The target is bacterial segregation and condensation protein B.

Target sequence: MKSIEEIKPIVESLIFAAEEPISLRKLTDIIEDANSDLIQEAIAQLKNDYNVHGSSFQIEEIAGGYQFFTKPEYYEWIAKLRKKSGETKLSQAALETLAIIAYKQPILRANLESIRGVQSGQIIRLLMDKDLVKVVGRDESLGHPLLYGTTKKFLEYFGLKDIKDLPQVEELEAP

Starting minibinder: MTEEEKKALKELKEIVSKDFPEIAKVISDEEFEQIIKKFSGNGNSETILWIAILYILAKYFLYKI

Predicted starting complex, target first:
Amino acid sequence: MKSIEEIKPIVESLIFAAEEPISLRKLTDIIEDANSDLIQEAIAQLKNDYNVHGSSFQIEEIAGGYQFFTKPEYYEWIAKLRKKSGETKLSQAALETLAIIAYKQPILRANLESIRGVQSGQIIRLLMDKDLVKVVGRDESLGHPLLYGTTKKFLEYFGLKDIKDLPQVEELEAP
Amino acid sequence: MTEEEKKALKELKEIVSKDFPEIAKVISDEEFEQIIKKFSGNGNSETILWIAILYILAKYFLYKI
């Protein structure tokens, strides 16, 4: 069994090198000499180290996995970098869908489609693949349909520190 | 207006006119300026621009401005 001092840099490296969130199960499978409790403790210590040292990034748990994110106070800078790199902008349909989800979340697909006037399953899938939209729950109505909302990556993409930084539309709640 | 707000305003009008012409027909130049001013505390011109776009789209689809 490896010590926590040996585990921490290995876990850090795996989370850093992974191109998508890496699960605790996958970390346990890769690091054969450590159990899940030790790996979780290593992650907790890494997170504390980043906070104590004032790092610009942090480990976050997302979709059952771990991933590095820059801290929210730097998101407006990251958005500027993405624009300067020539990153392809979101399509008109994606922007419309994001705007509705951002302001009406948690929202059902059916309600989103009613607002847009078109089927939106494919664009929701696209936005989820880009990690801008996530499932945030299920409704209690028949069939238990999925509820959608925005992600931390949405905040990063648009340079927002918090979802509450979206300005209120005075008539969003309907007159 | 600041220089960041002026940059955002110019680009906002360009994008809305090009990509959302039906919305451009119902928003005056004065309204574009008021929208930009709502977000003046949100940092650089890129942040202001995209928040303004999200706001306009949400207002249009939810209230049919």

All structures and outcomes here are model predictions, and none was tested experimentally.

## Candidate 1: I51W

In mutant I51W, predicted binding was roughly preserved. On binder helix 4, Ile51 had rested against target Leu160 and Pro167. Tryptophan kept Leu160 and traded Pro167 for Asp165, so the larger ring apparently fitted without adding much. The starting design remained the current lead.

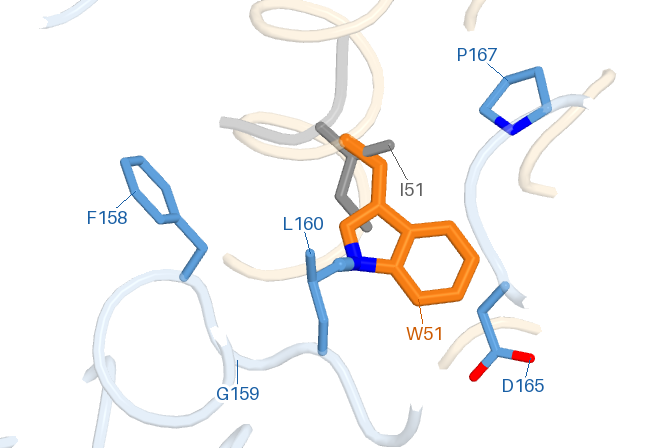
I51W near target Leu160, Asp165 and Pro167, with the old side chain gray, the new one orange and target residues blue. The close-ups each come from a single predicted structure, whose polar contacts are dashed; the text counts only contacts that most of the models share.

## Candidate 2: A58V

Judged against the current lead, A58V diminished predicted binding. Ala58, on helix 4, had sat against target Tyr103, and with valine no reliable complex could be modelled. A likely reason is that the space beside that ring admits a methyl group but not a branched side chain.

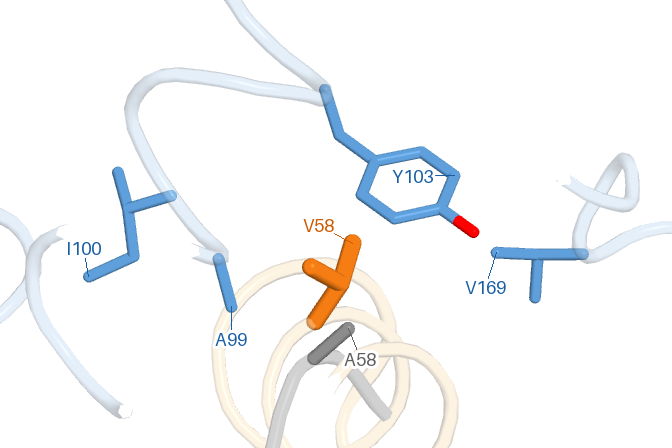
A58V beside target Ala99, Ile100 and Tyr103.

## Candidate 3: K38L+K59Y+F61Y

Introduced into the binder, K38L+K59Y+F61Y improved the predicted affinity. On helix 3, Leu38 reached target Pro167, whereas lysine had lacked a consistent partner. On helix 4, Tyr59 kept the contact with target Val169 and added Leu172. Tyr61 lay against target Glu96 and Ile100 as phenylalanine had, but also hydrogen-bonded to Glu96.

Both the added nonpolar contact and the new hydroxyl could have helped, though their effects were not separated. This became the current lead.

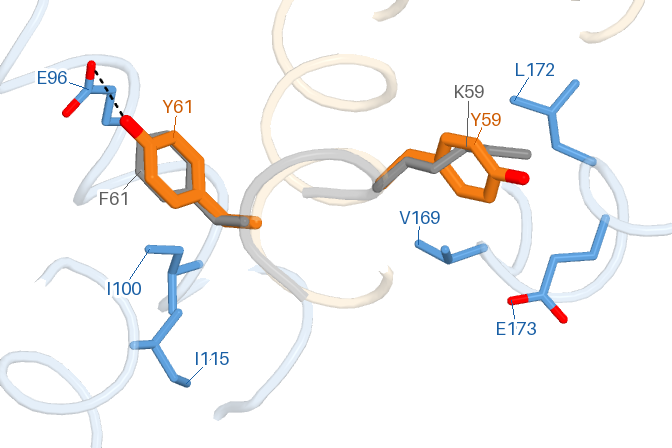
F61Y and K59Y with target Glu96, Ile100, Val169 and Leu172.

## Candidate 4: W50Y+Y55V+A58L

Much weaker binding was computed for W50Y+Y55V+A58L, and the binder could not be placed with confidence. In the current lead, Trp50 on helix 4 covered target Lys83, Leu95 and Phe158, while Tyr55 met target Pro167, Val169 and Leu172. Shrinking both may have left gaps, and binder Leu58 probably crowded target Tyr103.

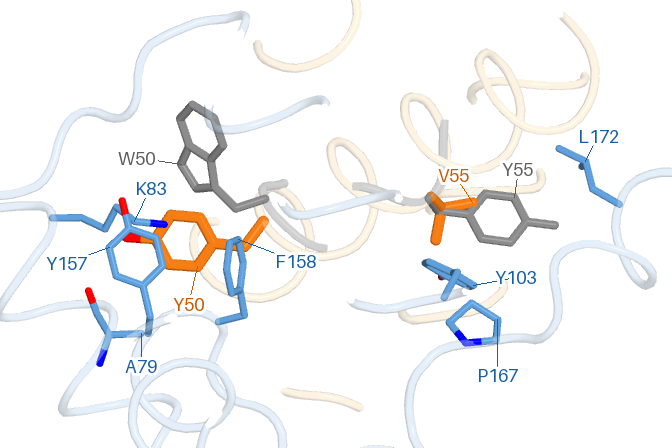
W50Y and Y55V laid onto the earlier design's pose, near target Lys83, Phe158, Pro167 and Leu172.

## Candidate 5: F39V+L57F+Y59L

For mutant F39V+L57F+Y59L, modelled binding was diminished. Val39 on helix 3 still touched target Pro167, and Phe57 on helix 4 added target Gln92 to Leu95 and Glu96. However, Leu59 only grazed target Val169 and Leu172, and binder Trp50 lost target Leu95. Those losses may have outweighed the gains.

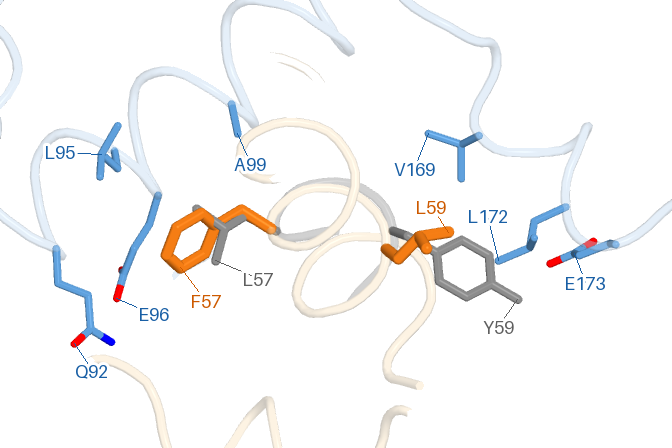
L57F and Y59L with target Gln92, Leu95, Val169 and Leu172.

## Candidate 6: Y55L

Compared with the current lead, Y55L conferred improved predicted binding. Tyrosine had touched target Pro167, Val169 and Leu172 and hydrogen-bonded to the Val169 backbone. Leucine gave up that bond and Pro167, but reached target Tyr103.

Elsewhere, binder Ile51 gained target Pro167, binder Leu57 gained target Ala99, and binder Asn44 hydrogen-bonded to target Glu76. The smaller hydrophobic side chain may have let helix 4 settle more closely, which can be worth more than a hydrogen bond. Y55L was carried forward.

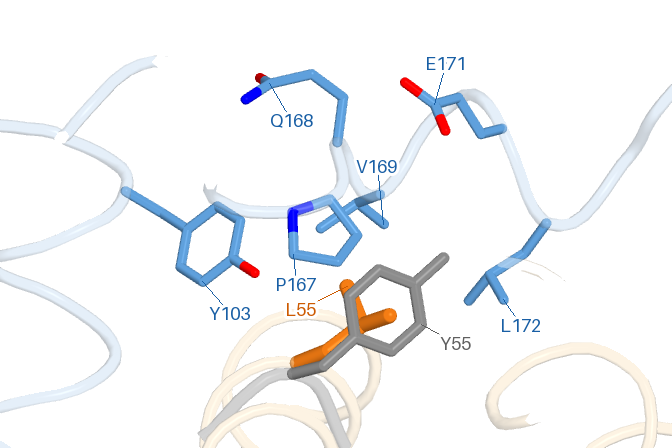
Y55L among target Tyr103, Pro167, Val169 and Leu172.

## Candidate 7: W50E+L54F+Y59R

Introducing W50E+L54F+Y59R severely compromised the predicted affinity, leaving no dependable structure. Leu54, in the middle of helix 4, had nestled among target Ala99, Phe154 and Phe158, where phenylalanine may be too bulky. The other mutations put charges where aromatic rings had covered largely nonpolar target surface. Any of these could have been responsible.

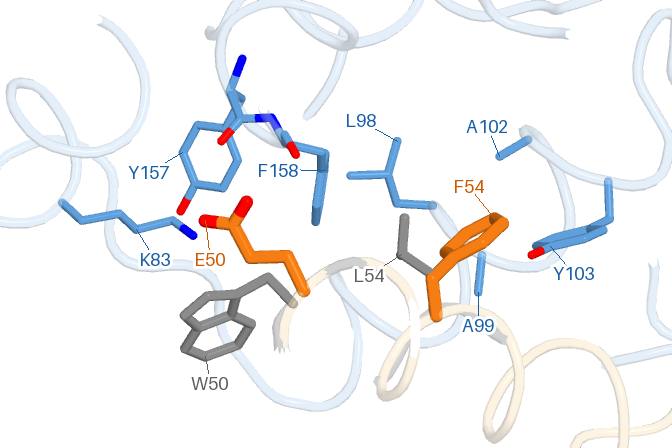
L54F and W50E laid onto the earlier design's pose, near target Lys83, Ala99 and Phe158.

## Candidate 8: Q34R+F39T+L57I+Y63I

Tighter binding was computed for Q34R+F39T+L57I+Y63I. On helix 3, Gln34 had only brushed target Leu172, whereas the longer arginine lay against it and hydrogen-bonded to the target Glu171 backbone. Thr39 largely withdrew from target Pro167. On helix 4, Ile57 retained target Leu95, Glu96 and Ala99, while Ile63 kept target Val169 and exchanged a hydrogen bond to Glu170 for contact with Glu173.

Binder Asn44 lost its bond to target Glu76, and binder Tyr59 lost target Val169. Arg34 is a plausible contributor to the gain, but it was not tested alone. All four mutations entered the current lead.

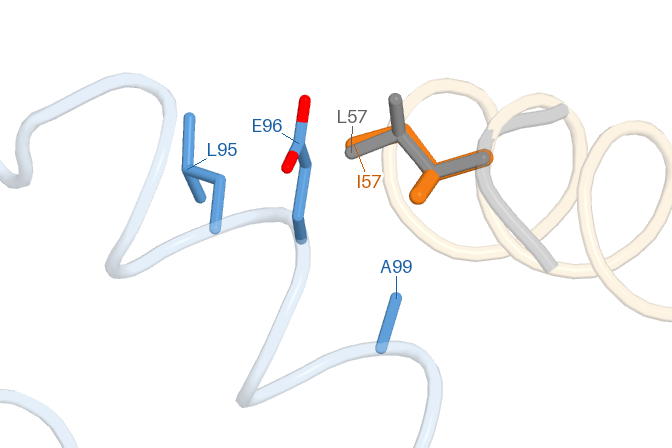
L57I against target Leu95, Glu96 and Ala99.

## Candidate 9: G43P+W50R+L55M+Y59K

In mutant G43P+W50R+L55M+Y59K, predicted binding was greatly diminished. The binder shifted, and Arg50 left target Lys83 and Leu95, forming a salt bridge with Glu87 and a hydrogen bond to the Tyr157 backbone. Met55 lost target Tyr103 and Val169, Lys59 bonded to the target Leu172 backbone, and loop residue Pro43 stayed peripheral. The new polar links apparently could not replace the lost hydrophobic packing.

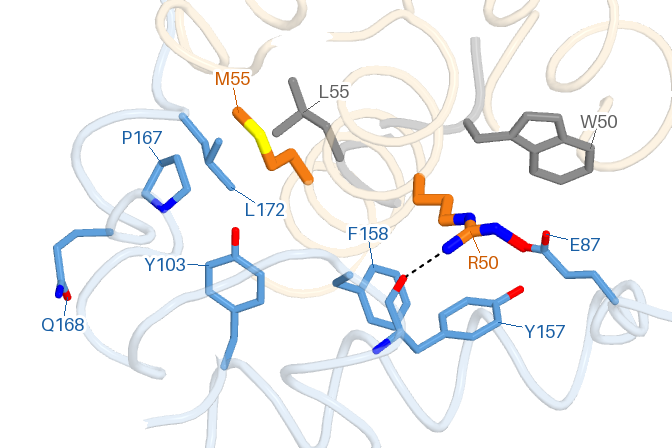
L55M and W50R with target Glu87, Tyr103, Tyr157 and Pro167.

## Candidate 10: R34L+L55K+A58V

Relative to the current lead, R34L+L55K+A58V sharply reduced modelled binding, and no trustworthy complex emerged. Leu34 could not supply arginine's hydrogen bond to target Glu171, and Lys55 brought a charge to the hydrophobic site around target Tyr103 and Val169. A58V had already been unfavorable alone, so several problems may have added up.

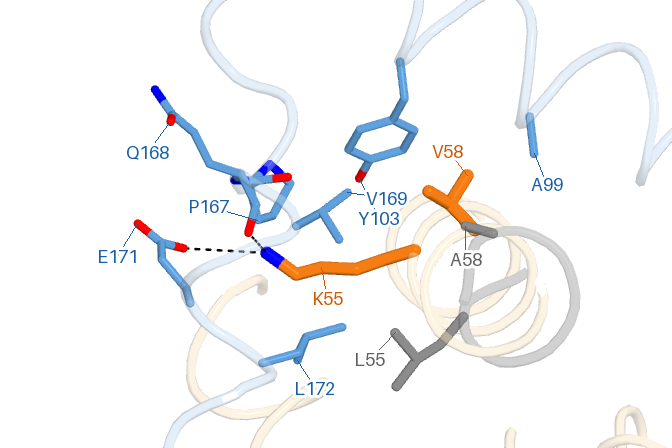
L55K and A58V near target Tyr103, Pro167, Val169 and Leu172.

## Candidate 11: I53L+L55S+Y59F+Y61D

Placed in the binder, I53L+L55S+Y59F+Y61D gave a far lower predicted affinity. Ser55 hydrogen-bonded to target Tyr103 but lost Pro167 and Val169. Asp61 replaced tyrosine's hydrogen bond to target Glu96 with a negative charge close to that same acid. Leu53 on helix 4 stayed marginal, and Phe59 kept target Leu172 while adding Glu173. Lost packing and charge repulsion seem the likeliest causes.

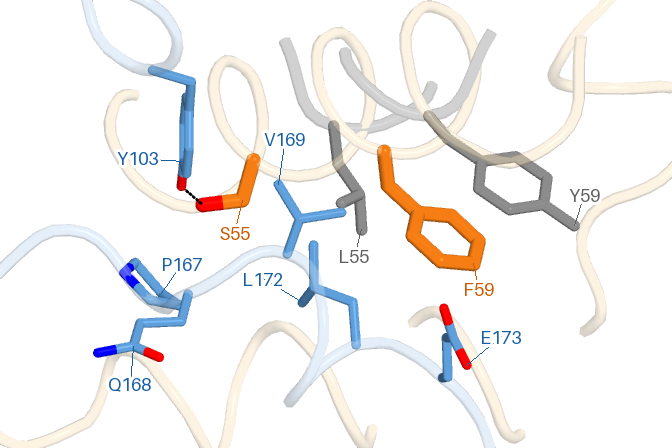
L55S and Y59F with target Tyr103, Val169, Leu172 and Glu173.

## Candidate 12: T47M+I57F+Y61F

The computed result for T47M+I57F+Y61F was much weaker binding. Early in helix 4, Met47 only skimmed target Gly159, where threonine had sat snugly. Phe57 gained target Gln92 but lost Ala99, and Phe61 lost both target Ile115 and the hydrogen bond to Glu96. Binder Arg34 also slipped off target Leu172, suggesting a loosening across the interface.

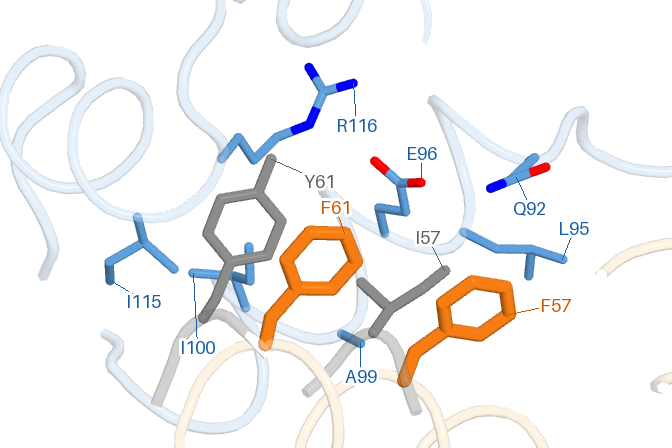
Y61F and I57F near target Gln92, Glu96, Ala99 and Ile115.

## Candidate 13: N42S+E46K+W50K

Mutant N42S+E46K+W50K showed diminished binding in the prediction. Lys50 kept target Phe158 and bonded to the Tyr157 backbone, but no longer covered Lys83 or Leu95. On helix 4, Glu46 had touched target Lys83, and Lys46 did not, perhaps because like charges repel. Loop position 42 lost only faint contacts.

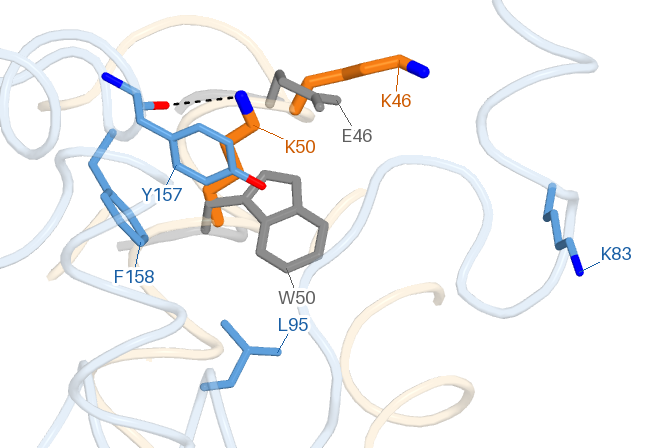
W50K and E46K with target Lys83, Leu95, Tyr157 and Phe158.

## Candidate 14: L62A

Judged against the current lead, L62A weakened predicted binding. Near the end of helix 4, Leu62 had reached target Lys104 and Ile115. Alanine reached neither, and neighboring binder Ile63 lost target Val169 and Glu173. This single mutation suggests that leucine's bulk helps anchor the end of the helix.

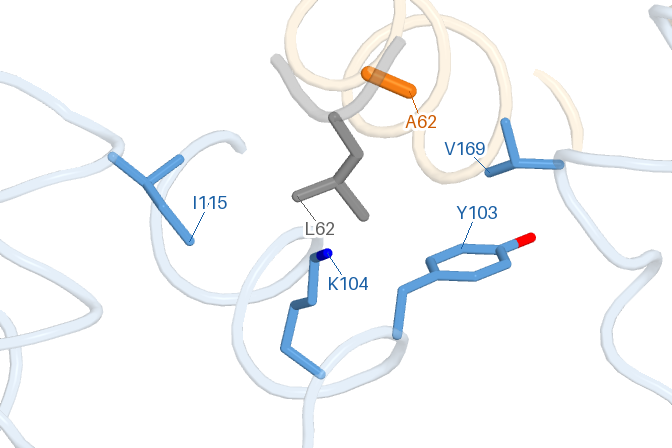
L62A near target Lys104, Ile115 and Val169.

## Candidate 15: Y59Q

Introduced alone, Y59Q badly compromised the expected affinity. Glutamine touched target Val169 instead of Leu172, and binder Ile35 and Leu38 on helix 3 lost Leu172 too. The tyrosine ring may therefore organize a hydrophobic cluster in which helices 3 and 4 close around that target leucine.

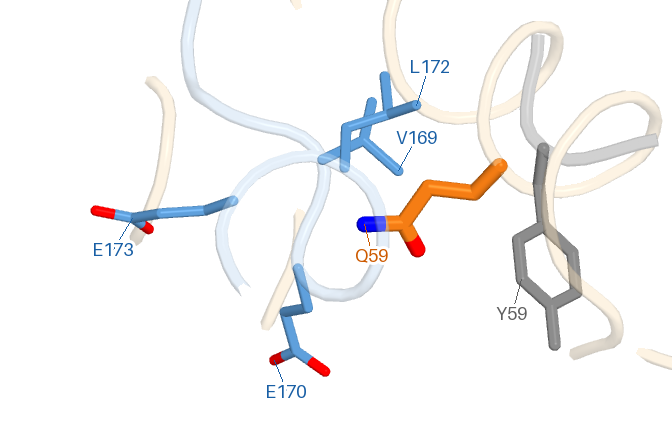
Y59Q beside target Val169 and Leu172.

## Candidate 16: T47R+I57W+Y61K

Weaker binding was computed for T47R+I57W+Y61K. Arg47 hydrogen-bonded to the target Gly159 backbone, and Lys61 formed a salt bridge with target Glu96. However, Trp57 lost target Ala99, binder Trp50 lost target Leu95, and binder Phe20 lost target Glu96. The large ring at 57 may have disturbed its neighbors more than the polar gains could offset.

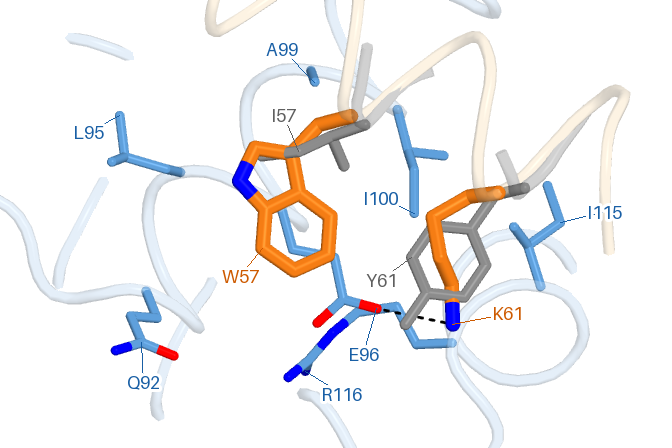
Y61K and I57W with target Leu95, Glu96, Ala99 and Ile100.

## Candidate 17: L12F+N42A+I51R+Y59F

For mutant L12F+N42A+I51R+Y59F, predicted binding was reduced. Arg51 bonded to the backbone of target Phe158 and Gly159 but lost Pro167, and binder Thr47 moved from target Gly159 to Glu76. Phe12 on helix 1 stayed off the interface, Ala42 remained marginal, and Phe59 kept target Leu172. Partly burying arginine's charge may have been costly, but the contacts do not settle the cause.

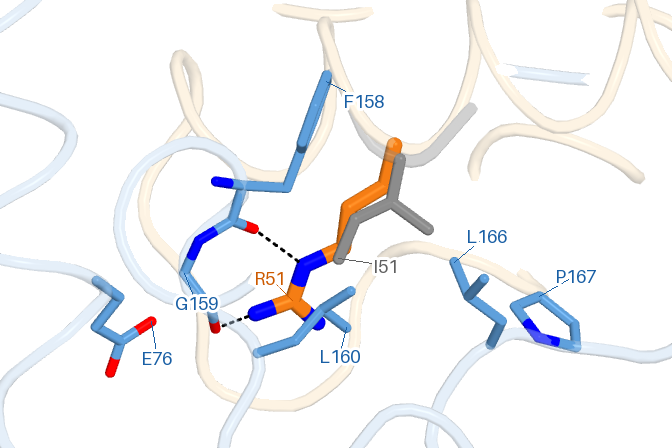
I51R near target Phe158, Gly159, Leu160 and Pro167.

## Candidate 18: F20N

Against the current lead, F20N conferred diminished modelled binding. From a binder loop, Phe20 had spread over target Gln92, Leu95 and Glu96, while the smaller, polar asparagine kept only Gln92. Binder Glu22 also came close to target Glu96, possibly adding repulsion to the loss of nonpolar cover.

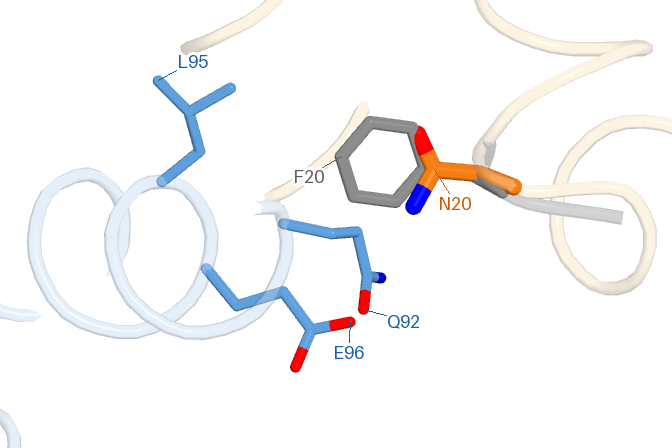
F20N beside target Gln92, Leu95 and Glu96.

## The final design

Candidate 8 was the best overall, with far better predicted binding than the start. It carried Q34R+K38L+F39T+Y55L+L57I+K59Y+F61Y+Y63I.

Final sequence: MTEEEKKALKELKEIVSKDFPEIAKVISDEEFERIIKLTSGNGNSETILWIAILLIIAYYYLIKI

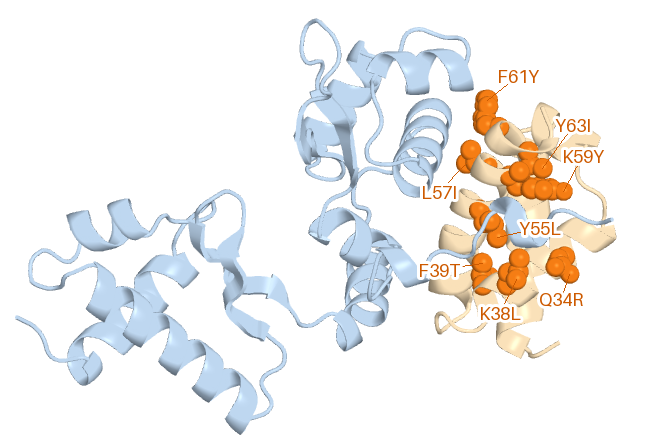
The final complex, with the target pale blue, the binder pale orange and side chains that differ from the start as orange spheres.

## What this target wants

The predictions favor a closely fitted hydrophobic face on binder helix 4. Trp50 and Leu54 cover the area around target Phe158, and every candidate that replaced Trp50 fared worse, although each carried other mutations. Single mutations support leucine over tyrosine at 55, a small alanine at 58 against target Tyr103, and leucine over alanine at 62. Position 51 accepted either isoleucine or tryptophan.

Around target Leu172, the favored arrangement is binder Tyr59 supported by Arg34, Ile35 and Leu38 from helix 3. Around target Leu95 and Glu96, it is binder Phe20, isoleucine or leucine at 57, and Tyr61, which offers both a ring for packing and a hydroxyl for the acid.

The predictions argue against extra bulk at 58 and against exchanging the rings at 20 and 59 for polar amides. With less certainty, because the mutations came in groups, they also disfavor aromatics at 57, charges at 50, 51 or 55, and an acid facing target Glu96. New hydrogen bonds and salt bridges repeatedly failed to rescue candidates that had given up hydrophobic packing.